# Antibody Fv substitutions at the TusA interface

The target is TusA, a small sulfurtransferase that relays sulfur through a reactive cysteine.

Target sequence: MRDFDLEIDARGLLCPLPVLRLRKRIADLAPGQVACLIADDPAAHVDVPHFCAEAGYTFEGSDDQDDGTAFFVRRG

Starting Fv: VH: QVQLVQSGAEVKKPGASVKVSCKASGYTFTDYFMHWVRQAPGQGLEWMGRIVPLVDAAKYAPRLQDRVTMTRDTSTSTVYMELSSLRSEDTAVYYCARATPYGMDYWGQGTTVTVSS VL: DVVMTQSPLSLPVTLGQPASISCKSSQSLLSEIGENLVNWFQQRPGQSPRRLIYWASNRDSGVPDRFSGSGSGTDFTLKISRVEAEDVGVYYCMQLLEFPITFGQGTRLEIK

Structure prediction before any mutation:
């Protein structure tokens, strides 16, 4: 798993809820810090990049894991 | 410039299957997901399901999940909805609709499916 | 399933007068970030639905400013400040907080 500053558990949530939780929690980070959102709804693969583009954050990729996918977002 | 062009009208007998296509253009196909929504004559809108083309993953309305299949072909930017074991109450206009976390923003022109004996 | 109940189902309106459509949900649609996950659509006769409002109150690009959405929790309203002839059609609310996504029954707006 890549380095990150905040882990956000969104397993069990369906679109758009994982990205809304990310939006709320990442606001607590300083610019340049990284959130790791863990989601199991496949729509997060679309939702997270859209959120990053809208918010001016950087989508740094994702890693599949047994119980979902970890999405890495750097606050701008 | 965003366009969703659906296949033509279909007439089917009870027990048959129908497969409706929805070809997307004017945007990056795998950056969005697609809903299917139907509307029986003189009735309201019923959500059928959603496909995520990037990862080929679908989620279906519980009422339809044993009869509906959604697929896609990224090389042609096309999604498909197949409904099996057709009944007369499946007579409807079937819409594809592109979506973001903000919901459905562009809709296809609709495909009329008539199920009659 | 979240039930969306619209009223009235039929709404005859005089040109130039305001119109108001209610949508009530069987459970709160308020998300954890404070946004209400309700959209409004217009379907003109013979056409596909068109989104007017997303997340209760945000007007879509190209939608006239005479359309507005409001409400929170379980009670939502679409208002048209001055009805025009082109506003004839059926209006639907839709919730997107929980699957399955569900729509209200529709409100048919007509000019009397």
């Amino acid at each position: 798993m890549r380095d990150f500053d905040l882990e956000i558990d969104a397993r069990g949530l369906l679109c758009p809820l994982p990205v809304l939780r990310l939006r709320k929690r990442i606001a607590d980070l300083a610019p340049g810090q990284v959130a790791c959102l863990i989601a199991d709804d496949p729509a997060a693969h679309v939702d997270v990049p859209h959120f990053c583009a809208e918010a001016g954050y950087t989508f740094e990729g994702s890693d599949d894991q047994d119980d979902g996918t970890a999405f890495f977002v750097r606050r701008g | 410039q965003v366009q969703l062009v659906q296949s033509g009208a279909e007439v089917k007998k009870p027990g048959a299957s129908v497969k409706v296509s929805c070809k997307a253009s004017g945007y990056t196909f795998t950056d969005y997901f697609m809903h299917w929504v139907r509307q029986a004559p003189g009735q309201g809108l019923e959500w059928m399901g959603r496909i995520v083309p990037l990862v080929d993953a679908a989620k279906y309305a519980p009422r339809l999940q044993d009869r509906v299949t959604m697929t896609r072909d990224t090389s042609t930017s096309t999604v498909y909805m197949e409904l099996s074991s057709l009944r007369s109450e499946d007579t409807a206009v079937y819409y594809c609709a592109r979506a973001t976390p903000y919901g459905m923003d562009y809709w296809g022109q609709g495909t009329t499916v008539t199920v009659s004996s | 399933d979240v039930v969306m109940t619209q009223s009235p189902l039929s709404l005859p309106v005089t040109l130039g007068q305001p119109a108001s459509i209610s949508c009530k949900s069987s459970q709160s649609l308020l998300s954890e970030i404070g946004e209400n996950l309700v959209n409004w659509f217009q379907q003109r006769p013979g056409q596909s639905p068109r989104r007017l409002i997303y997340w209760a109150s945000n007007r879509d690009s190209g939608v006239p400013d005479r359309f507005s959405g409001s409400g929170s929790g379980t009670d939502f309203t679409l208002k048209i400040s001055r009805v025009e002839a082109e506003d004839v059609g059926v209006y639907y609310c839709m919730q997107l907080l929980e699957f399955p996504i569900t729509f209200g029954q529709g409100t048919r707006l007509e000019i009397k």

The site spans two helical stretches. One carries hydrophobic L17, V19 and L20 beside basic R21, R23 and K24. The other runs from P42 to E54 and includes V46, D47, H50 and F51. Loop residues L14, C15, P16 and D41 complete the surface.

Binder residues are marked HC (heavy chain) or LC (light chain), and unmarked residues belong to TusA. Numbering is sequential along each chain. Each trial is compared with the reference, the best design up to that point. All structures and outcomes here are computed predictions, and none has been checked by experiment.

## 1. HC T30V and HC V55I

In the starting design, HC T30 only grazes V46, while HC V55 rests against H45. With HC T30V and HC V55I, predicted affinity is far lower. No reliable binding pose emerges, so contacts cannot show whether the lost hydroxyl or the added bulk matters more.

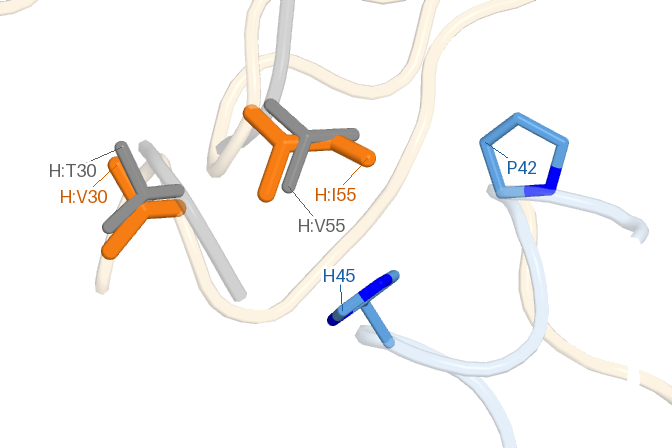
HC V55I and HC T30V with target P42 and H45; close-ups show old side chains in gray, new ones in orange and target residues in blue. Each close-up shows one of several predicted models, with close polar atoms joined by dashes; the discussion ignores those that don't recur across predictions.

## 2. LC E32Y and LC L37Y

LC E32Y replaces a glutamate that forms a salt bridge with R21 and a backbone hydrogen bond to K24. LC L37Y replaces a leucine lying against P16 and L20. The variant is expected to be a much weaker binder. Its placement is uncertain, though losing the charge pair or crowding in large rings could be responsible.

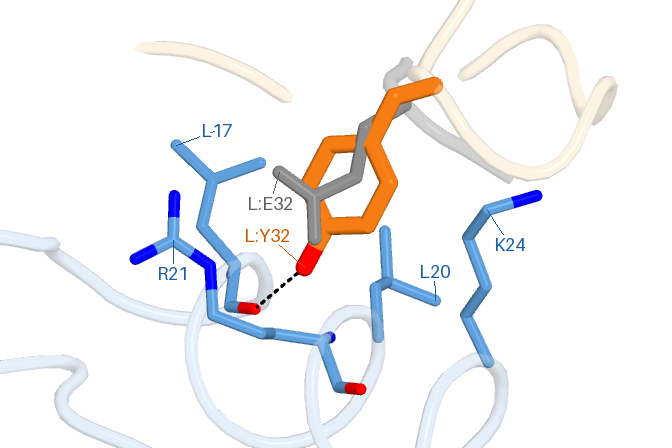
LC E32Y with target L17, L20, R21 and K24.

## 3. LC I101R

LC I101R changes a CDR-L3 residue that has no lasting contact with TusA. Predicted affinity is higher, and this becomes the reference. The arginine hydrogen-bonds to the C15 backbone, probably because it has the reach and donor groups that isoleucine lacks. HC T100 and HC P101 also gain contact with H50, while HC V52 leaves P42.

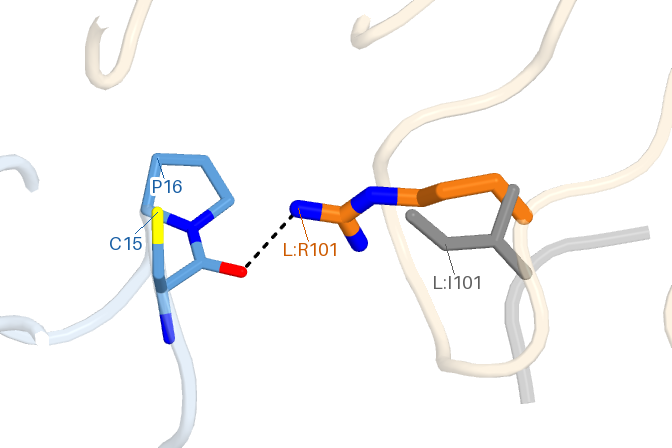
LC I101R with target C15 and P16.

## 4. LC S31M and LC I33E

LC S31M replaces a serine that brushes L20, and LC I33E an isoleucine touching L20, R23 and K24. The result is expected to be a stronger binder, so both substitutions are carried forward.

The methionine covers L17 and L20, and the glutamate lies along L20, R21 and K24. LC E35 now meets L20, although LC E32 loses its salt bridge. A nonpolar chain on the leucines and an acid near basic residues both plausibly help, but their effects are not separated.

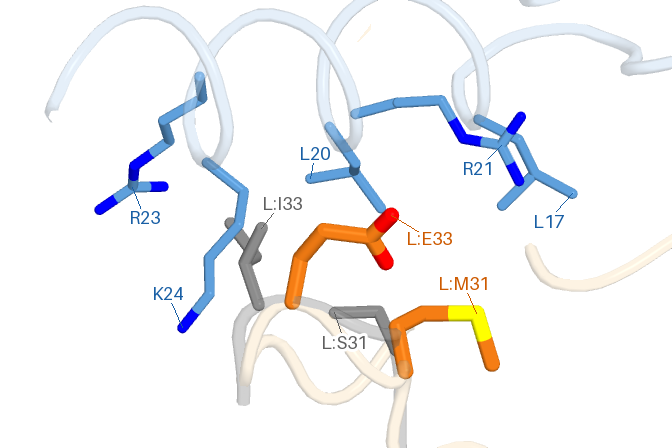
LC I33E and LC S31M with target L17, L20, R21, R23 and K24.

## 5. HC P101F

HC P101F replaces a CDR-H3 proline that contacts D47 and H50. Predicted affinity rises, giving a new reference. Phenylalanine keeps those contacts, reaches P16, V19 and F51, and adds a backbone hydrogen bond to D47. Its ring appears to fill a largely hydrophobic hollow between the helices. Nearby, HC F33 regains contact with D47 and HC Y102 hydrogen-bonds to E54.

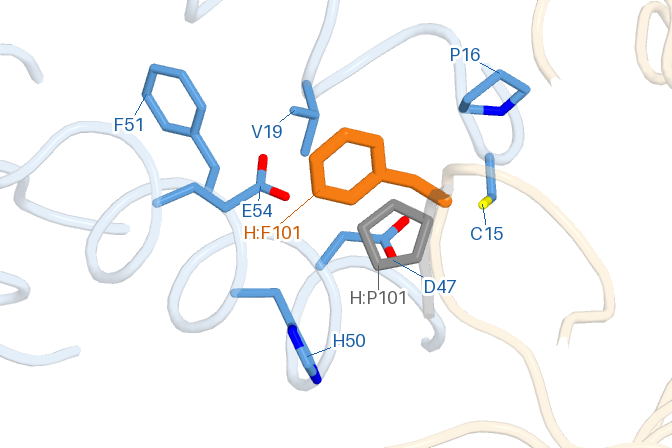
HC P101F with target P16, V19, D47, H50 and F51.

## 6. LC F99M

LC F99M swaps the ring resting on L14 for a flexible chain. Predicted affinity is about the same, and the reference stays. Methionine also touches L14, suggesting that a nonpolar side chain serves here without being aromatic.

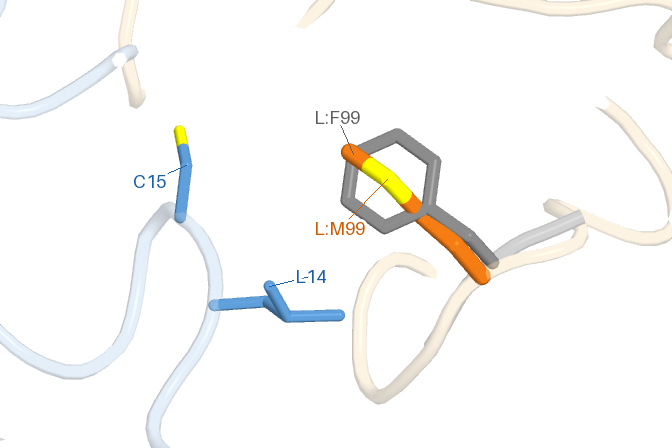
LC F99M with target L14 and C15.

## 7. LC M31L

LC M31L puts a branched side chain where methionine covers L17 and L20. The variant is expected to bind about equally well and is not adopted. Leucine reaches the same residues, so this patch seems to accept either hydrophobic shape.

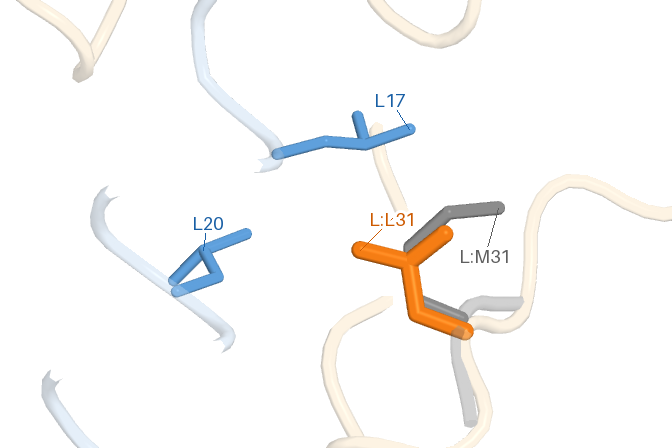
LC M31L with target L17 and L20.

## 8. HC F101Y

HC F101Y adds a hydroxyl to the ring seated among P16, V19, D47, H50 and F51. With predicted affinity essentially unchanged, phenylalanine stays. Tyrosine preserves the packing and hydrogen-bonds to E54, but the backbone bond to D47 is lost. The ring they share probably does most of the work.

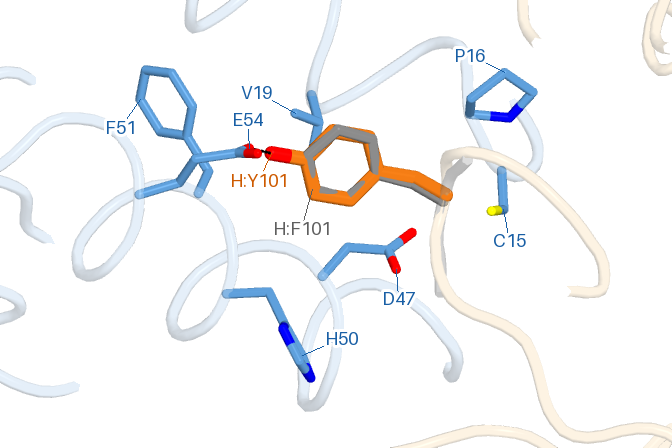
HC F101Y with target P16, V19, D47, H50, F51 and E54.

## 9. HC F101W and LC R101F

HC F101W enlarges the ring between the helices, and LC R101F replaces the arginine bonded to the C15 backbone. This design is expected to be a weaker binder and is set aside.

Tryptophan gains L20 but gives up H50, while LC M31 and LC L37 both lose L20. The new LC phenylalanine finds no stable partner. The missing hydrogen bond, crowding by tryptophan, or both may explain the drop.

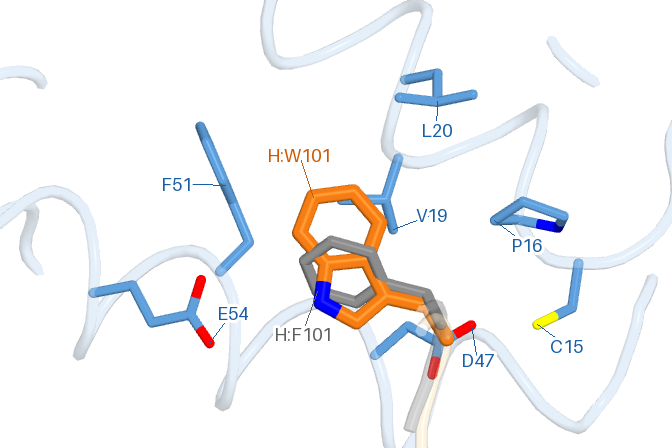
HC F101W with target P16, V19, L20, D47 and F51.

## 10. LC E32S

LC E32S shortens a glutamate that, in the current reference, only skims K24. Predicted affinity holds level, and the reference is unchanged. Serine hydrogen-bonds to K24, a gain perhaps offset by LC M31 leaving L17 and LC E33 leaving L20.

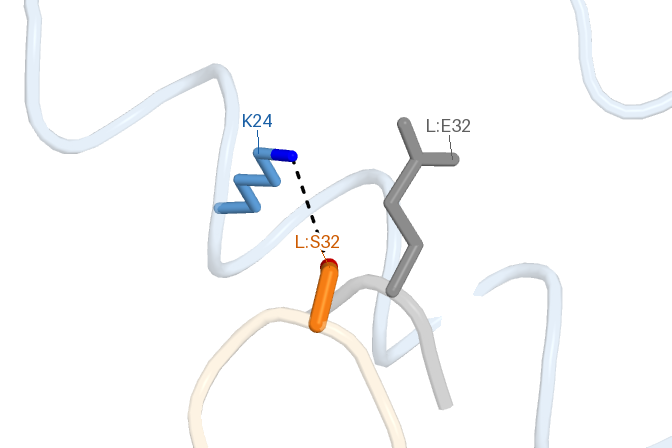
LC E32S with target K24.

## 11. HC Y102M

HC Y102M removes a tyrosine that leans on E54 and hydrogen-bonds to it. The variant is expected to be a comparable binder, so tyrosine is retained. Methionine touches E54 without the bond, which suggests that the bond adds little.

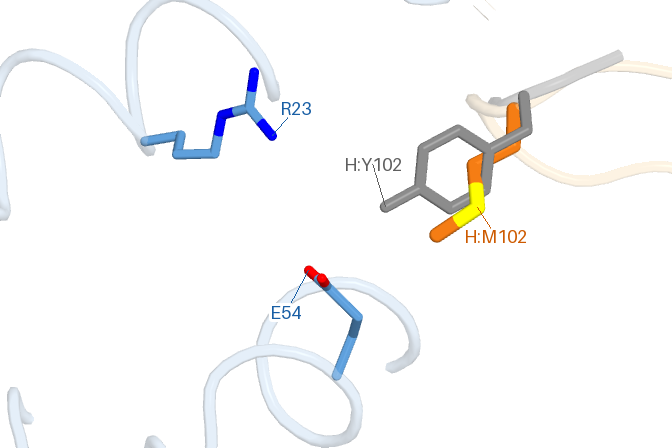
HC Y102M with target R23 and E54.

## 12. HC Y32Q

HC Y32Q replaces an aromatic ring lying against H50. There is no clear change in predicted affinity, and the reference stands. Glutamine makes only glancing contact with V46, so the ring's packing on H50 appears dispensable.

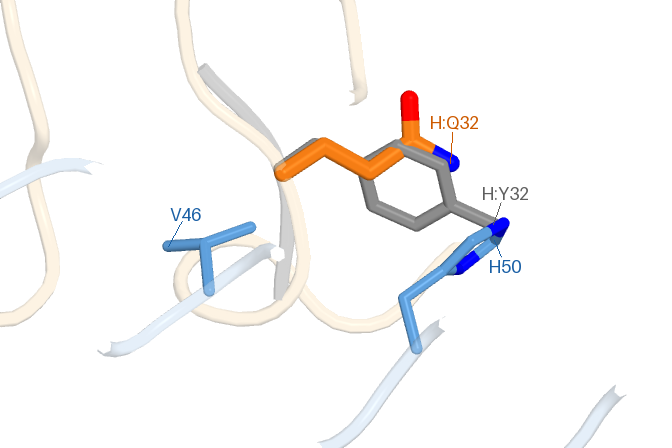
HC Y32Q with target V46 and H50.

## 13. HC F101N

HC F101N puts a small polar amide in place of the ring contacting P16, V19, D47, H50 and F51. Predicted affinity is far lower. Asparagine keeps P16, D47 and the backbone hydrogen bond but loses V19, H50 and F51. Together with the proline and tyrosine variants, this points to filling the hollow as the position's main contribution.

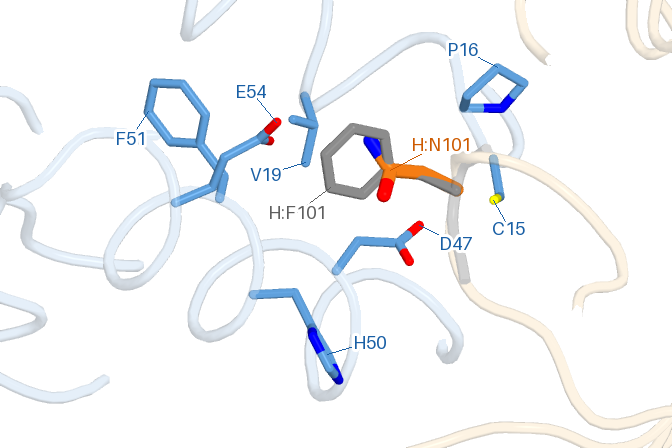
HC F101N with target P16, V19, D47, H50 and F51.

## 14. HC D31S and HC K59E

HC D31S alters a residue with a backbone hydrogen bond to H50, and HC K59E reverses the charge of a lysine touching L14. Binding is expected to be about as strong, and neither substitution is kept. Serine maintains the bond, as is reasonable for a backbone interaction. Glutamate loses steady contact with L14, apparently at little net cost.

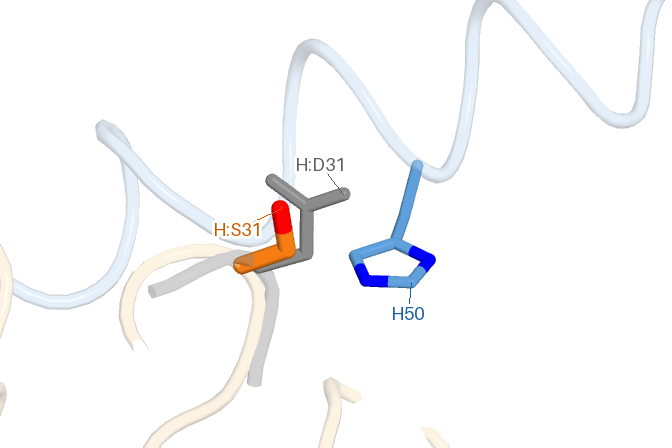
HC D31S with target H50.

## 15. LC E33Y

LC E33Y replaces the glutamate lying along L20, R21 and K24. Predicted affinity is similar, leaving the reference in place. Tyrosine touches only K24, so a negative charge here seems unnecessary despite the basic surroundings.

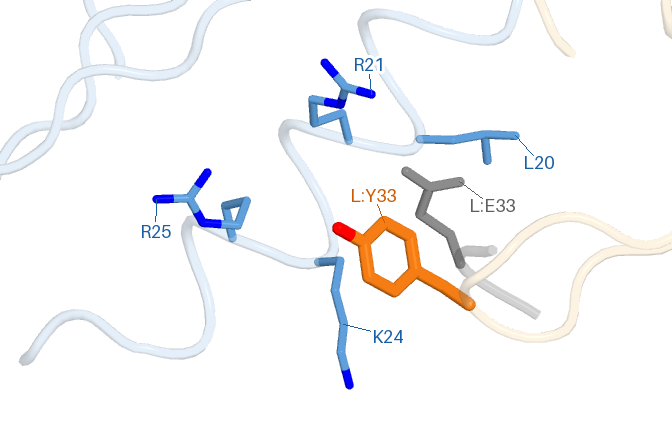
LC E33Y with target L20, R21, K24 and R25.

## 16. HC V52W and LC L37F

HC V52W enlarges a valine touching A43, and LC L37F the leucine on P16 and L20. A much weaker binder is expected. The complex cannot be modelled with confidence, and overcrowding is only a possible cause. As in trial 2, a ring at LC 37 comes with another substitution, so it cannot be blamed alone.

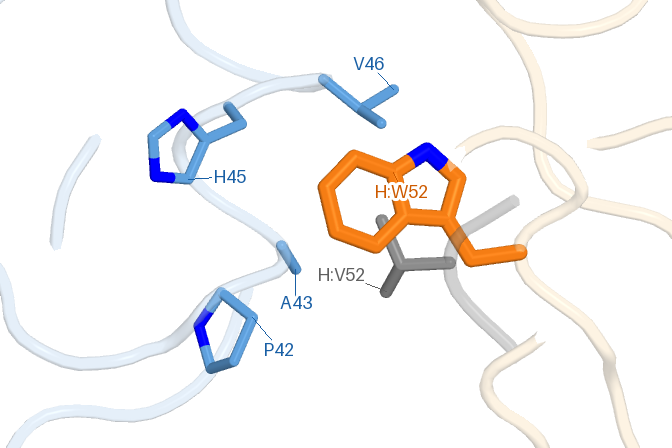
HC V52W with target P42, A43, H45 and V46.

## 17. HC A57I

HC A57I adds bulk to an alanine that contacts P42. Predicted affinity hardly moves, and alanine stays. Isoleucine still meets only P42, while HC V52 loses A43, so the extra carbons seem to bring no net benefit.

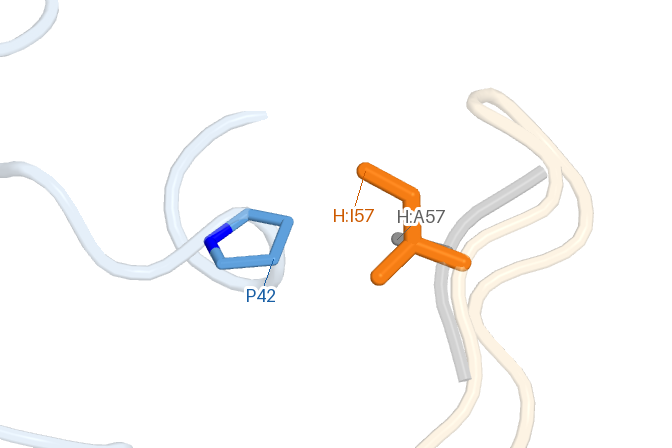
HC A57I with target P42.

## 18. HC F33A

HC F33A removes a ring that contacts C15, A43, V46 and D47. The variant is expected to be a stronger binder and becomes the reference.

Alanine scarcely reaches V46, but HC R50 regains a salt bridge with D41 and HC V52 returns to P42. Removing the ring may let the heavy chain settle with less strain. However, the same contacts return in trials 6, 9 and 14 without improvement, so they do not fully explain the result.

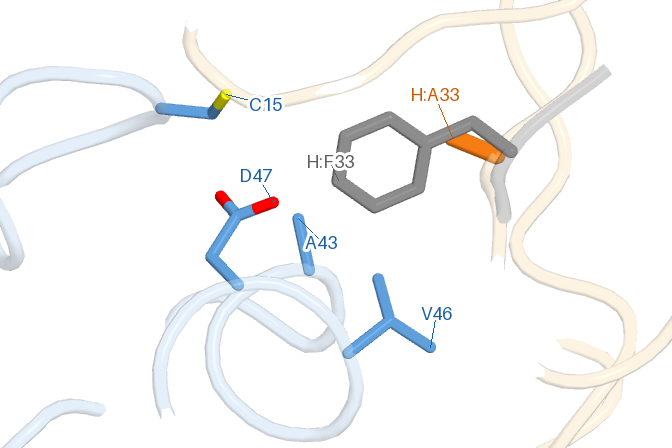
HC F33A with target C15, A43, V46 and D47.

## The overall best design

The best design carries HC F33A, HC P101F, LC S31M, LC I33E and LC I101R. Its predicted affinity is far higher than that of the starting Fv, and its interface is modelled with confidence.

Final Fv: VH: QVQLVQSGAEVKKPGASVKVSCKASGYTFTDYAMHWVRQAPGQGLEWMGRIVPLVDAAKYAPRLQDRVTMTRDTSTSTVYMELSSLRSEDTAVYYCARATFYGMDYWGQGTTVTVSS VL: DVVMTQSPLSLPVTLGQPASISCKSSQSLLMEEGENLVNWFQQRPGQSPRRLIYWASNRDSGVPDRFSGSGSGTDFTLKISRVEAEDVGVYYCMQLLEFPRTFGQGTRLEIK

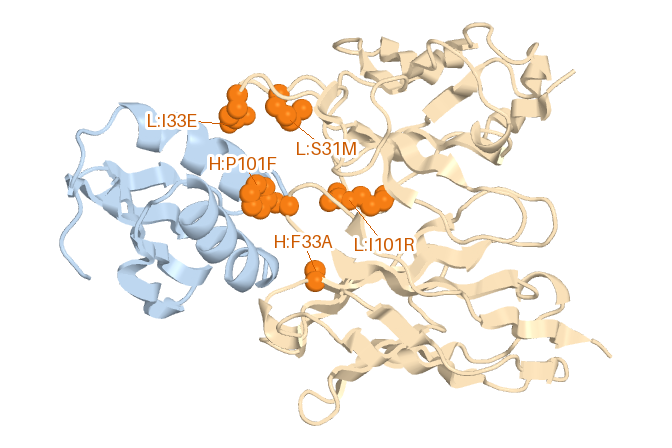
The final complex, with TusA in pale blue, the binder in pale orange and side chains that differ from the start as orange spheres.

## What TusA wants from a binder

The predictions favor phenylalanine or tyrosine at HC 101, filling the space among P16, V19, D47, H50 and F51. They also favor arginine at LC 101 to reach the C15 backbone, and alanine over phenylalanine at HC 33. In CDR-L1, methionine or leucine at LC 31 suits L17 and L20. The gain there comes together with glutamate at LC 33, where tyrosine does about as well.

LC 99, HC 32, HC 57 and HC 102 tolerate the substitutions tried. The clearest thing to avoid is a small polar residue such as asparagine at HC 101. The predictions also disfavor aromatic pairs at LC 37 with LC 32 or HC 52, HC T30V with HC V55I, and HC F101W with LC R101F, although the responsible member of each pair is unresolved.